# Substitutions in a minibinder modelled against EIIBCA-Man

The surface of EIIBCA-Man covered by the binder was built from helices, a short stretch of sheet and several loops. It combined a largely nonpolar floor with charged side chains and exposed backbone along its edges. The binder was a helical protein of 88 residues. Every complex and binding outcome described here came from computer modelling, and none was measured.

Target sequence: MEIREILTEESIILDLKSTTKEGIIQELVDKLYDTGSITLKSKFIKALKHREKIGSTSIGYQMAMPHGKTKYVKKASIVIGKSKKGVDWPSIDGLPVKVIIMFAMPQSGGNEDMILISKIAYILGGKNIGERLLNANTKKEILDIFYEV

Starting binder sequence: DEEEIEEVKEDVFFLMIDAMIVISIKKGSKDDPDFSEFARMLLKRLKSSLKKLMKKVEKLKKKYGDEVLDELLNVLEKMIEIVEKEIK

The binder's first helix ran from target His50, Arg51 and Ile54, across Met114 and Ile117, to Ala121 and Gly125. Within it, binder Asp18 formed a salt bridge with target Arg51. The second helix covered target loops bearing Ile59, Tyr61 and Ile92. Each step altered the current lead, initially the starting design, and was compared with it. Residues below belong to the binder unless assigned to the target.

## The connecting loop and both interface helices

The first step, p.Asp34Ile, replaced an aspartate in the second helix that only grazed target Tyr61. For this substitution, predicted binding was steady. The isoleucine found no lasting partner, suggesting that the position lay too far out to use a hydrophobic side chain. The starting design was kept.

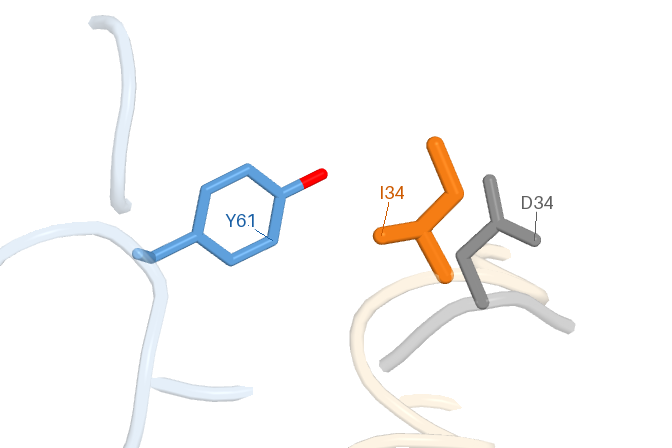
The p.Asp34Ile site beside target Tyr61, with the old side chain gray, the new one orange and target residues blue, as in all close-ups. Each close-up shows one of several predicted models, with close polar atoms joined by dashes; the text follows the consensus of the predictions, so the two can differ.

Next came p.Asp11Ser + p.Asp18Pro + p.Phe35Met + p.Phe38His. The aspartates had engaged target His50 and Arg51, while the phenylalanines had covered the loops around target Tyr61 and Ile92. With these changes, predicted binding weakened sharply, and no reliable docking emerged. Proline removed a salt bridge and probably distorted the first helix, although its share of the loss was not isolated.

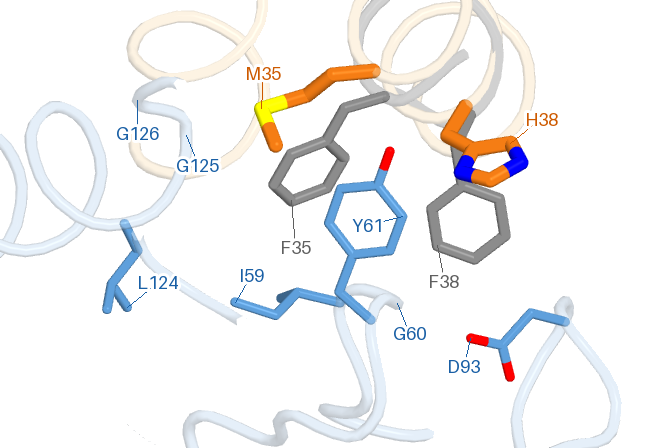
The p.Phe35Met and p.Phe38His sites, overlaid on the earlier pose near target Ile59, Tyr61 and Gly125.

In p.Leu15Lys + p.Ile25Thr + p.Phe35Met + p.Arg45Asn, the original residues had met target Ile54, Ile59 and Ala121, the Tyr61 region and, faintly, Ile92, respectively. The variant's predicted effect was to reduce binding. Thr25 hydrogen-bonded to the backbone of target Ala121 but left Ile59, and Met35 no longer reached target Met63. Thinner nonpolar packing was a plausible cause.

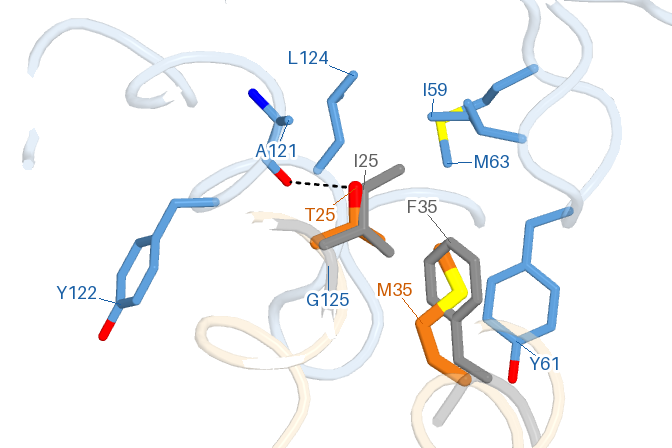
The p.Ile25Thr and p.Phe35Met sites with target Ile59, Tyr61, Met63 and Ala121.

The substitution p.Lys51Glu reversed a charge in the second helix, at a position with no stable target contact. For this variant, predicted binding was higher, and it became the current lead. Glu51 also stayed clear of the target, so contacts did not explain the gain. An effect on overall charge or on the binder's own fold was possible.

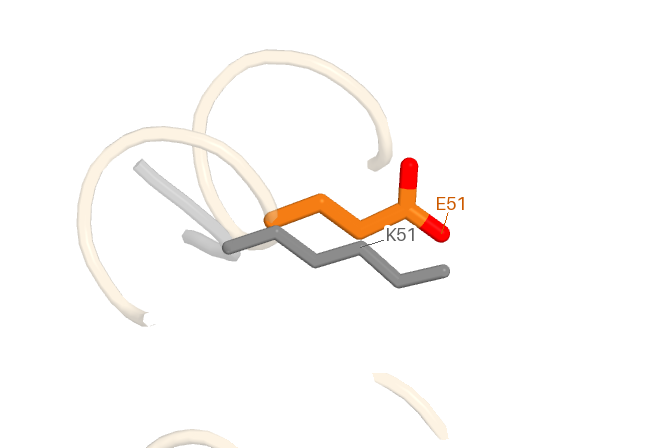
The p.Lys51Glu site, with no target residue near enough to be drawn.

## The first helix and its flanks

The following step was p.Glu7Gln + p.Ile21Lys + p.Ile25Ala + p.Asp32Arg. Glu7 had brushed target His50, the isoleucines had flanked target Ala121, and Asp32 had hydrogen-bonded to target Tyr61. With this set, modelled binding fell steeply and the binder's placement became uncertain. Forcing a lysine onto the nonpolar floor while shortening its neighbour would likely be costly.

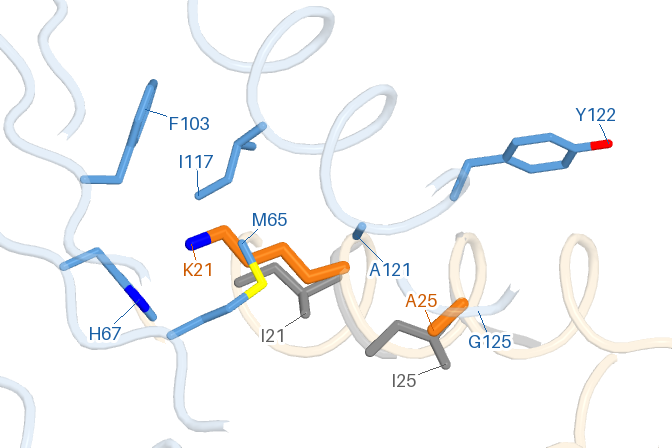
The p.Ile21Lys and p.Ile25Ala sites, superposed on the earlier pose by target Met65, Ile117 and Ala121.

At the end of the first helix, p.Ser29Leu enlarged a residue resting on target Gly125. Its predicted effect was a large reduction in binding. Leu29 kept that contact and added a hydrogen bond between the two backbones, but the bonds from Asp32 to target Tyr61 and from Glu10 to target His50 disappeared. The extra bulk may have shifted the binder's seating.

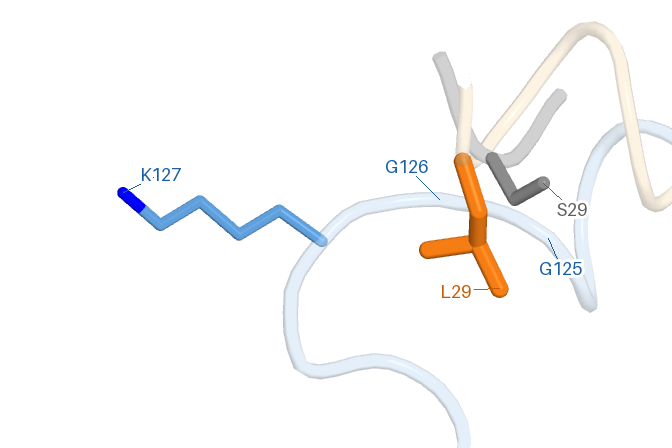
The p.Ser29Leu site against target Gly125, Gly126 and Lys127.

Near the other end, p.Glu7Leu replaced the glutamate that skimmed target His50. Here, computed binding was about level with the current lead. Leucine touched the histidine just as lightly, suggesting that this edge position depended little on charge. The substitution was not retained.

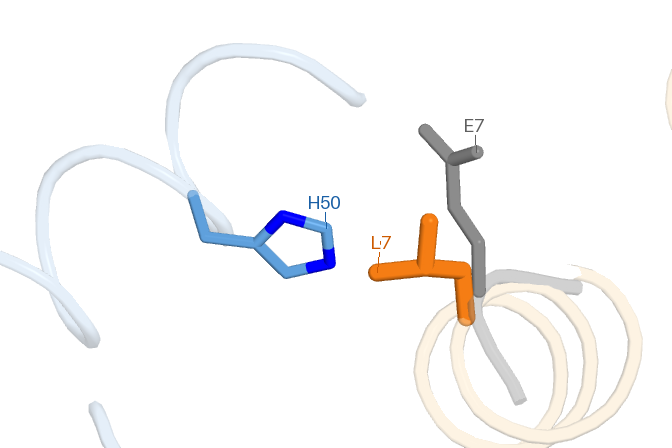
The p.Glu7Leu site next to target His50.

The substitution p.Ile25Leu changed the branching of a side chain lying on target Ile59 and Ala121. With it, predicted binding held steady, and the lead stood. Leu25 kept target Ile59 and traded Ala121 for Leu124 and Gly125, apparently an even exchange of nonpolar contact.

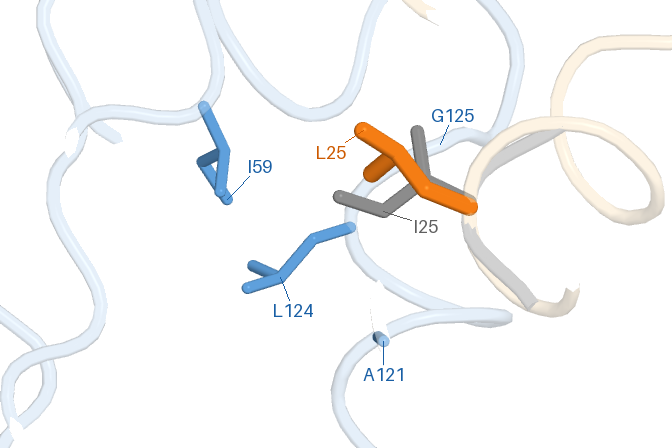
The p.Ile25Leu site among target Ile59, Ala121, Leu124 and Gly125.

The next combination was p.Phe14Gln + p.Leu15Ile + p.Ile21His + p.Ser29Arg. Phe14 had nestled among target His50, Arg51, Ile54, His67 and Gly68. The other residues had met target Ile54, Ile117 and Ala121, and Gly125, respectively. The variant was predicted to reduce binding greatly and yielded no trustworthy arrangement. Polar groups at positions 14 and 21, or bulk at 29, could each have contributed.

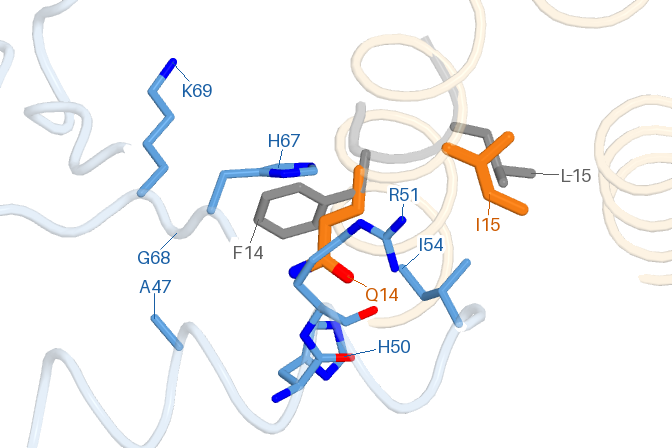
The p.Phe14Gln and p.Leu15Ile sites, placed on the earlier pose near target His50, Arg51, Ile54 and His67.

In p.Phe14His + p.Met16Glu + p.Ser24Lys + p.Asp32Tyr, Phe14 was changed again. Met16 had grazed target Met114, Ser24 had faced target Ser118, Ala121 and Tyr122, and Asp32 had bonded to target Tyr61. For this variant, predicted binding was much lower. Lys24 kept the serine's partners, but His14 held only target Arg51 and Ile54, and Tyr32 lost the hydrogen bond. The smaller, more polar ring probably filled the Phe14 pocket poorly.

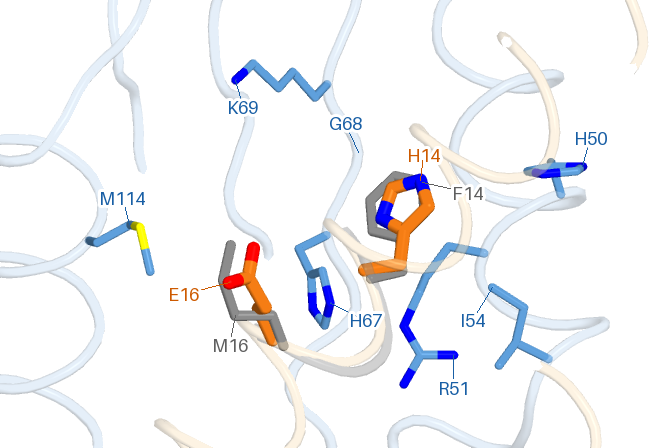
The p.Phe14His and p.Met16Glu sites with target Arg51, Ile54, His67 and Met114.

## The target loops and the histidine pocket

In the second helix, p.Met41Lys replaced a methionine in slight contact with target Ile92. With lysine, modelled binding held steady, leaving the lead unchanged. The new side chain lay against that isoleucine, presumably using its hydrocarbon stem while its charge stayed in solvent.

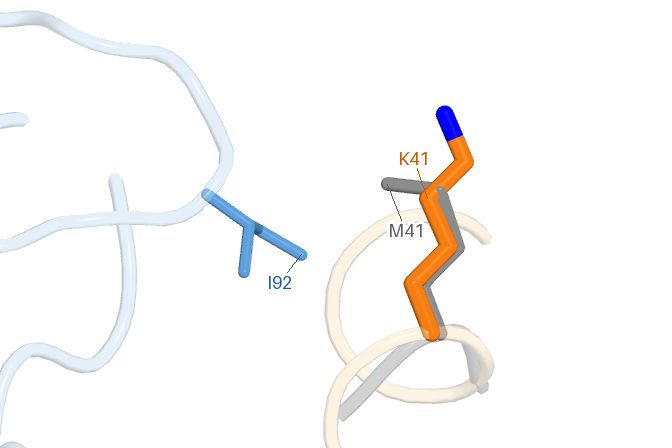
The p.Met41Lys site beside target Ile92.

The step p.Glu7Asp + p.Phe14Lys + p.Leu15Glu + p.Phe38His altered three residues around target His50 and Ile54, plus the ring spanning target Ile59, Gly60, Ile92 and Asp93. Its predicted effect was to reduce binding severely. Lys14 hydrogen-bonded to target His50 but left Arg51, His67 and Gly68. Glu15 hardly reached target Ile54, and His38 kept only target Ile92. A new polar bond apparently could not offset so much lost packing.

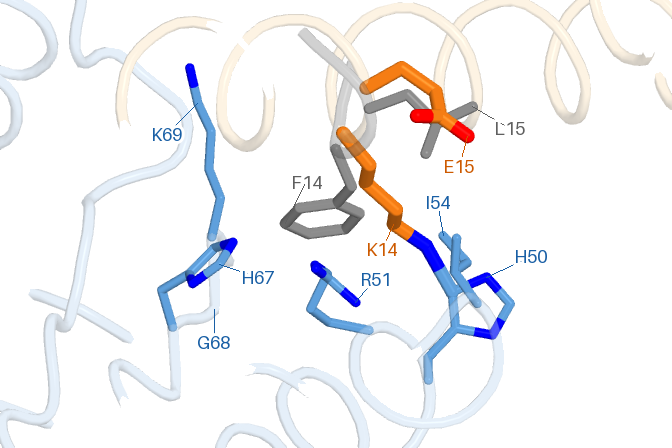
The p.Phe14Lys and p.Leu15Glu sites near target His50, Arg51 and Ile54.

The substitution p.Arg45Met removed the charge from a side chain lying along target Ile92. For this change, predicted binding was steady, and arginine was kept. Methionine made the same contact, implying that a long aliphatic segment sufficed in this background.

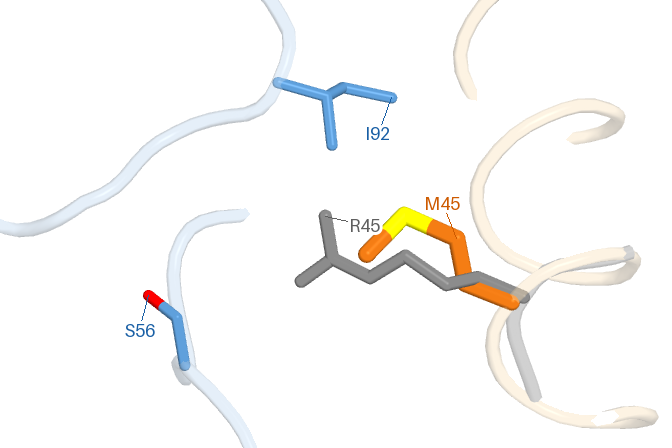
The p.Arg45Met site with target Ser56 and Ile92.

Next was p.Ser24Tyr + p.Asp31Ile + p.Phe35Tyr + p.Phe38Trp. Ser24 had faced target Ala121 and its neighbours, Asp31 had brushed target Lys127, and the phenylalanines had covered the Tyr61 and Ile92 loops. With these substitutions, computed binding weakened greatly. Tyr35 bonded to the backbone of target Gly126 and Asn128 but left Tyr61 and Met63. Trp38 moved onto those two, abandoning target Ile92 and Asp93. The larger side chains may have crowded the interface, since Ile25 also lost target Ile59.

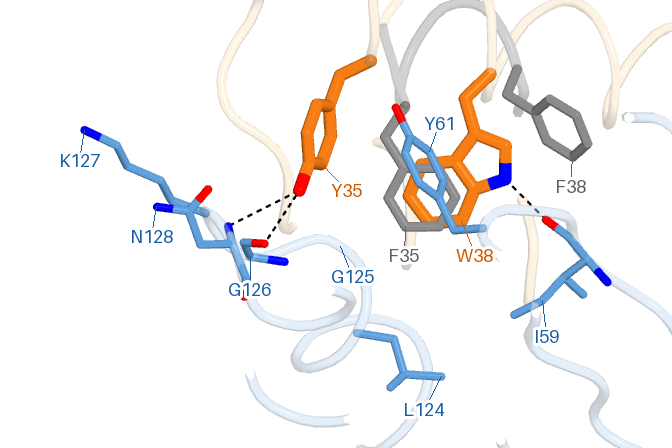
The p.Phe35Tyr and p.Phe38Trp sites with target Ile59, Tyr61, Gly126 and Asn128.

The single substitution p.Leu42Phe changed a leucine bridging target Ile59 and Ile92. Its predicted effect was to reduce binding. Phe42 retained only target Ile59, suggesting that a flat, rigid ring fitted between the isoleucines less well than a branched aliphatic chain.

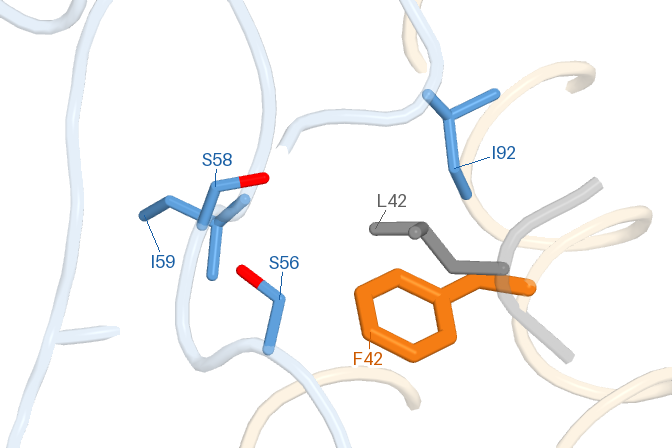
The p.Leu42Phe site near target Ile59 and Ile92.

## The rim around target Gly125

The substitution p.Ser29Ala removed the hydroxyl from the serine against target Gly125. For this variant, predicted binding was essentially unchanged, and serine was retained. Alanine preserved the contact. Together with the leucine result, this suggested that small size mattered more than polarity here.

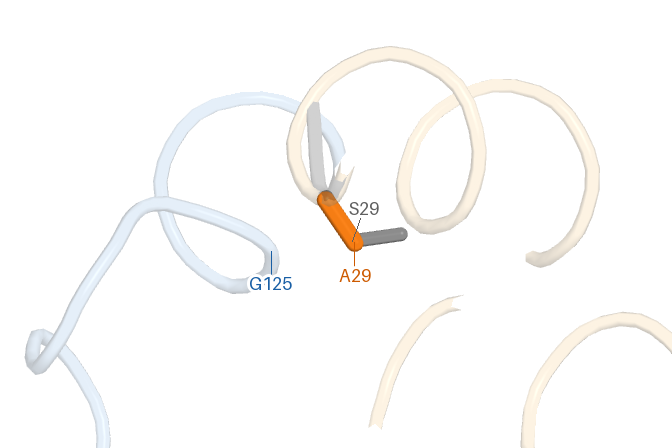
The p.Ser29Ala site against target Gly125.

In p.Phe13Ser + p.Ala19Thr + p.Phe35Arg + p.Lys85Gly, Phe13 had rested on target Lys69 and Met114, and Phe35 on target Tyr61, Met63 and Gly125. Ala19 and the third helix's Lys85 had no lasting target partners. With this set, predicted binding improved, and the variant became the current lead.

Arg35 kept target Tyr61 and Gly125 and added a hydrogen bond to the backbone of target Leu124. Arginine plausibly suited this rim because it can both lie along a ring and donate to a carbonyl. Ser13 barely reached target Lys69, Thr19 and Gly85 stayed off the interface, and Asp32 lost its bond to target Tyr61. No individual substitution could be credited with the gain.

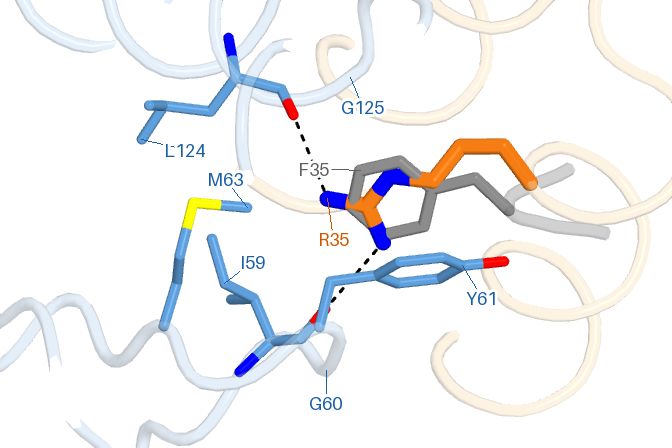
The p.Phe35Arg site with target Tyr61, Leu124 and Gly125.

The step p.Phe14Ser + p.Arg35Lys + p.Phe38Ala + p.Arg45Gln replaced the new arginine and the rings in the target's His50 pocket and Ile92 region. It also removed Arg45, which in this lead bonded to the backbone of target Ser56 and Ser58. The variant's predicted effect was to reduce binding. Lys35 kept the arginine's partners and added hydrogen bonds, but Ser14, Ala38 and Gln45 made only glancing contact. Losses at those positions seemed the likelier cause.

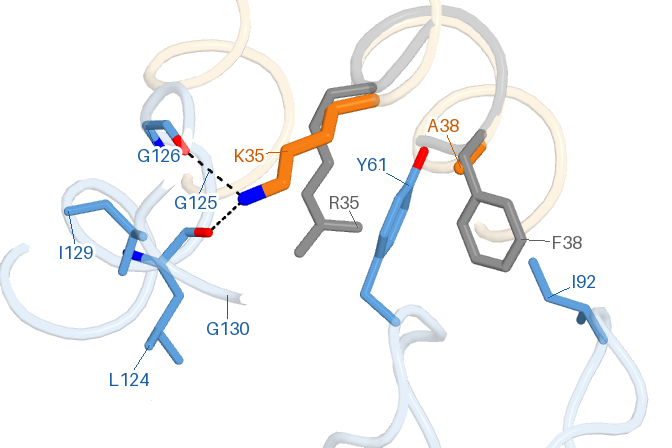
The p.Arg35Lys and p.Phe38Ala sites with target Tyr61, Ile92, Leu124 and Gly126.

In p.Ile17Leu + p.Ile21Glu + p.Arg35His + p.Ser49Asn, Ile17 had lain on target His67, Met105 and Met114, and Ile21 on target Met65, Ile117 and Ala121. Arg35 had held the rim, and Ser49 had grazed target Ile54. For this combination, predicted binding was far lower. Leu17 kept its contacts, Asn49 remained peripheral, and His35 bonded to the backbone of target Gly125 instead of Leu124. Glu21 lost target Ala121 and put a carboxylate against nonpolar side chains, a likely but unisolated penalty.

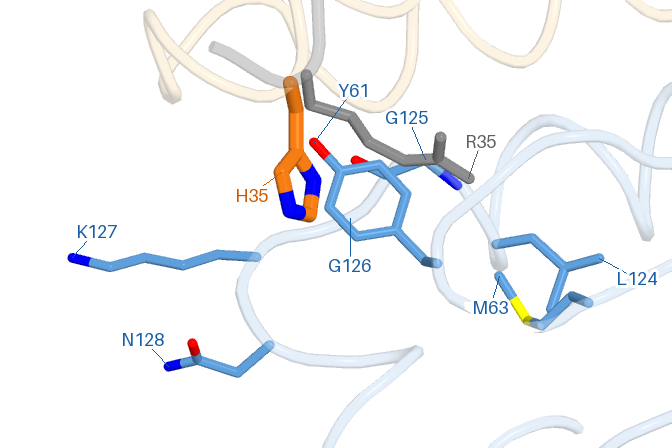
The p.Arg35His site near target Tyr61, Leu124 and Gly125.

## The interface as a whole

The best design carried p.Phe13Ser + p.Ala19Thr + p.Phe35Arg + p.Lys51Glu + p.Lys85Gly. Its predicted binding was far better than that of the starting design, and its interface was modelled with confidence.

Final binder sequence: DEEEIEEVKEDVSFLMIDTMIVISIKKGSKDDPDRSEFARMLLKRLKSSLEKLMKKVEKLKKKYGDEVLDELLNVLEKMIEIVEGEIK

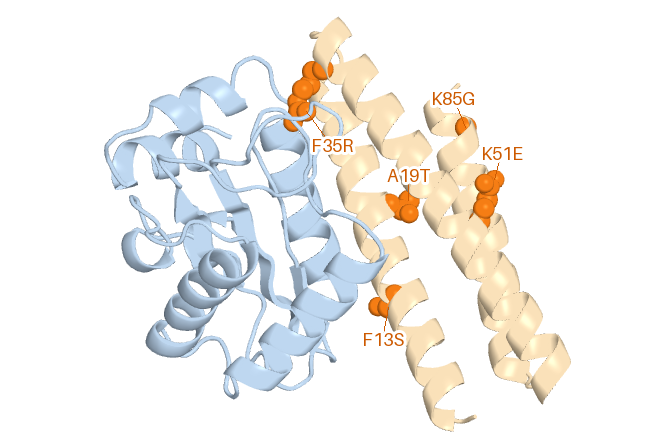
The final complex, with the target pale blue, the binder pale orange and side chains differing from the start as orange spheres.

The predictions favored a continuous hydrophobic face on the first helix. Phe14 filled the pocket by target His50 and His67, Leu15 covered target Ile54, and Ile17, Met20, Ile21 and Ile25 lined the floor from target Met114 to Ala121 and Ile59. Leucine served equally at position 25. Asp11 and Asp18 supplied acidic partners for target His50 and Arg51, though neither was tested alone.

On the second helix, the models favored Phe38 and the aliphatic Leu42 over the target loops. The best design also had arginines at 35 and 45, able to pack and to reach exposed target backbone. Positions 7, 34, 41 and 45 each tolerated a change of chemistry, while position 29 did best with serine or alanine.

The clearest things to avoid, each predicted to weaken binding on its own, were leucine at 29 and phenylalanine at 42. Combined substitutions also argued against polar or charged residues at 14 and 21, any of the tested replacements for Phe38, and proline within the first helix. New hydrogen bonds did not rescue predicted binding in variants that gave up this central packing.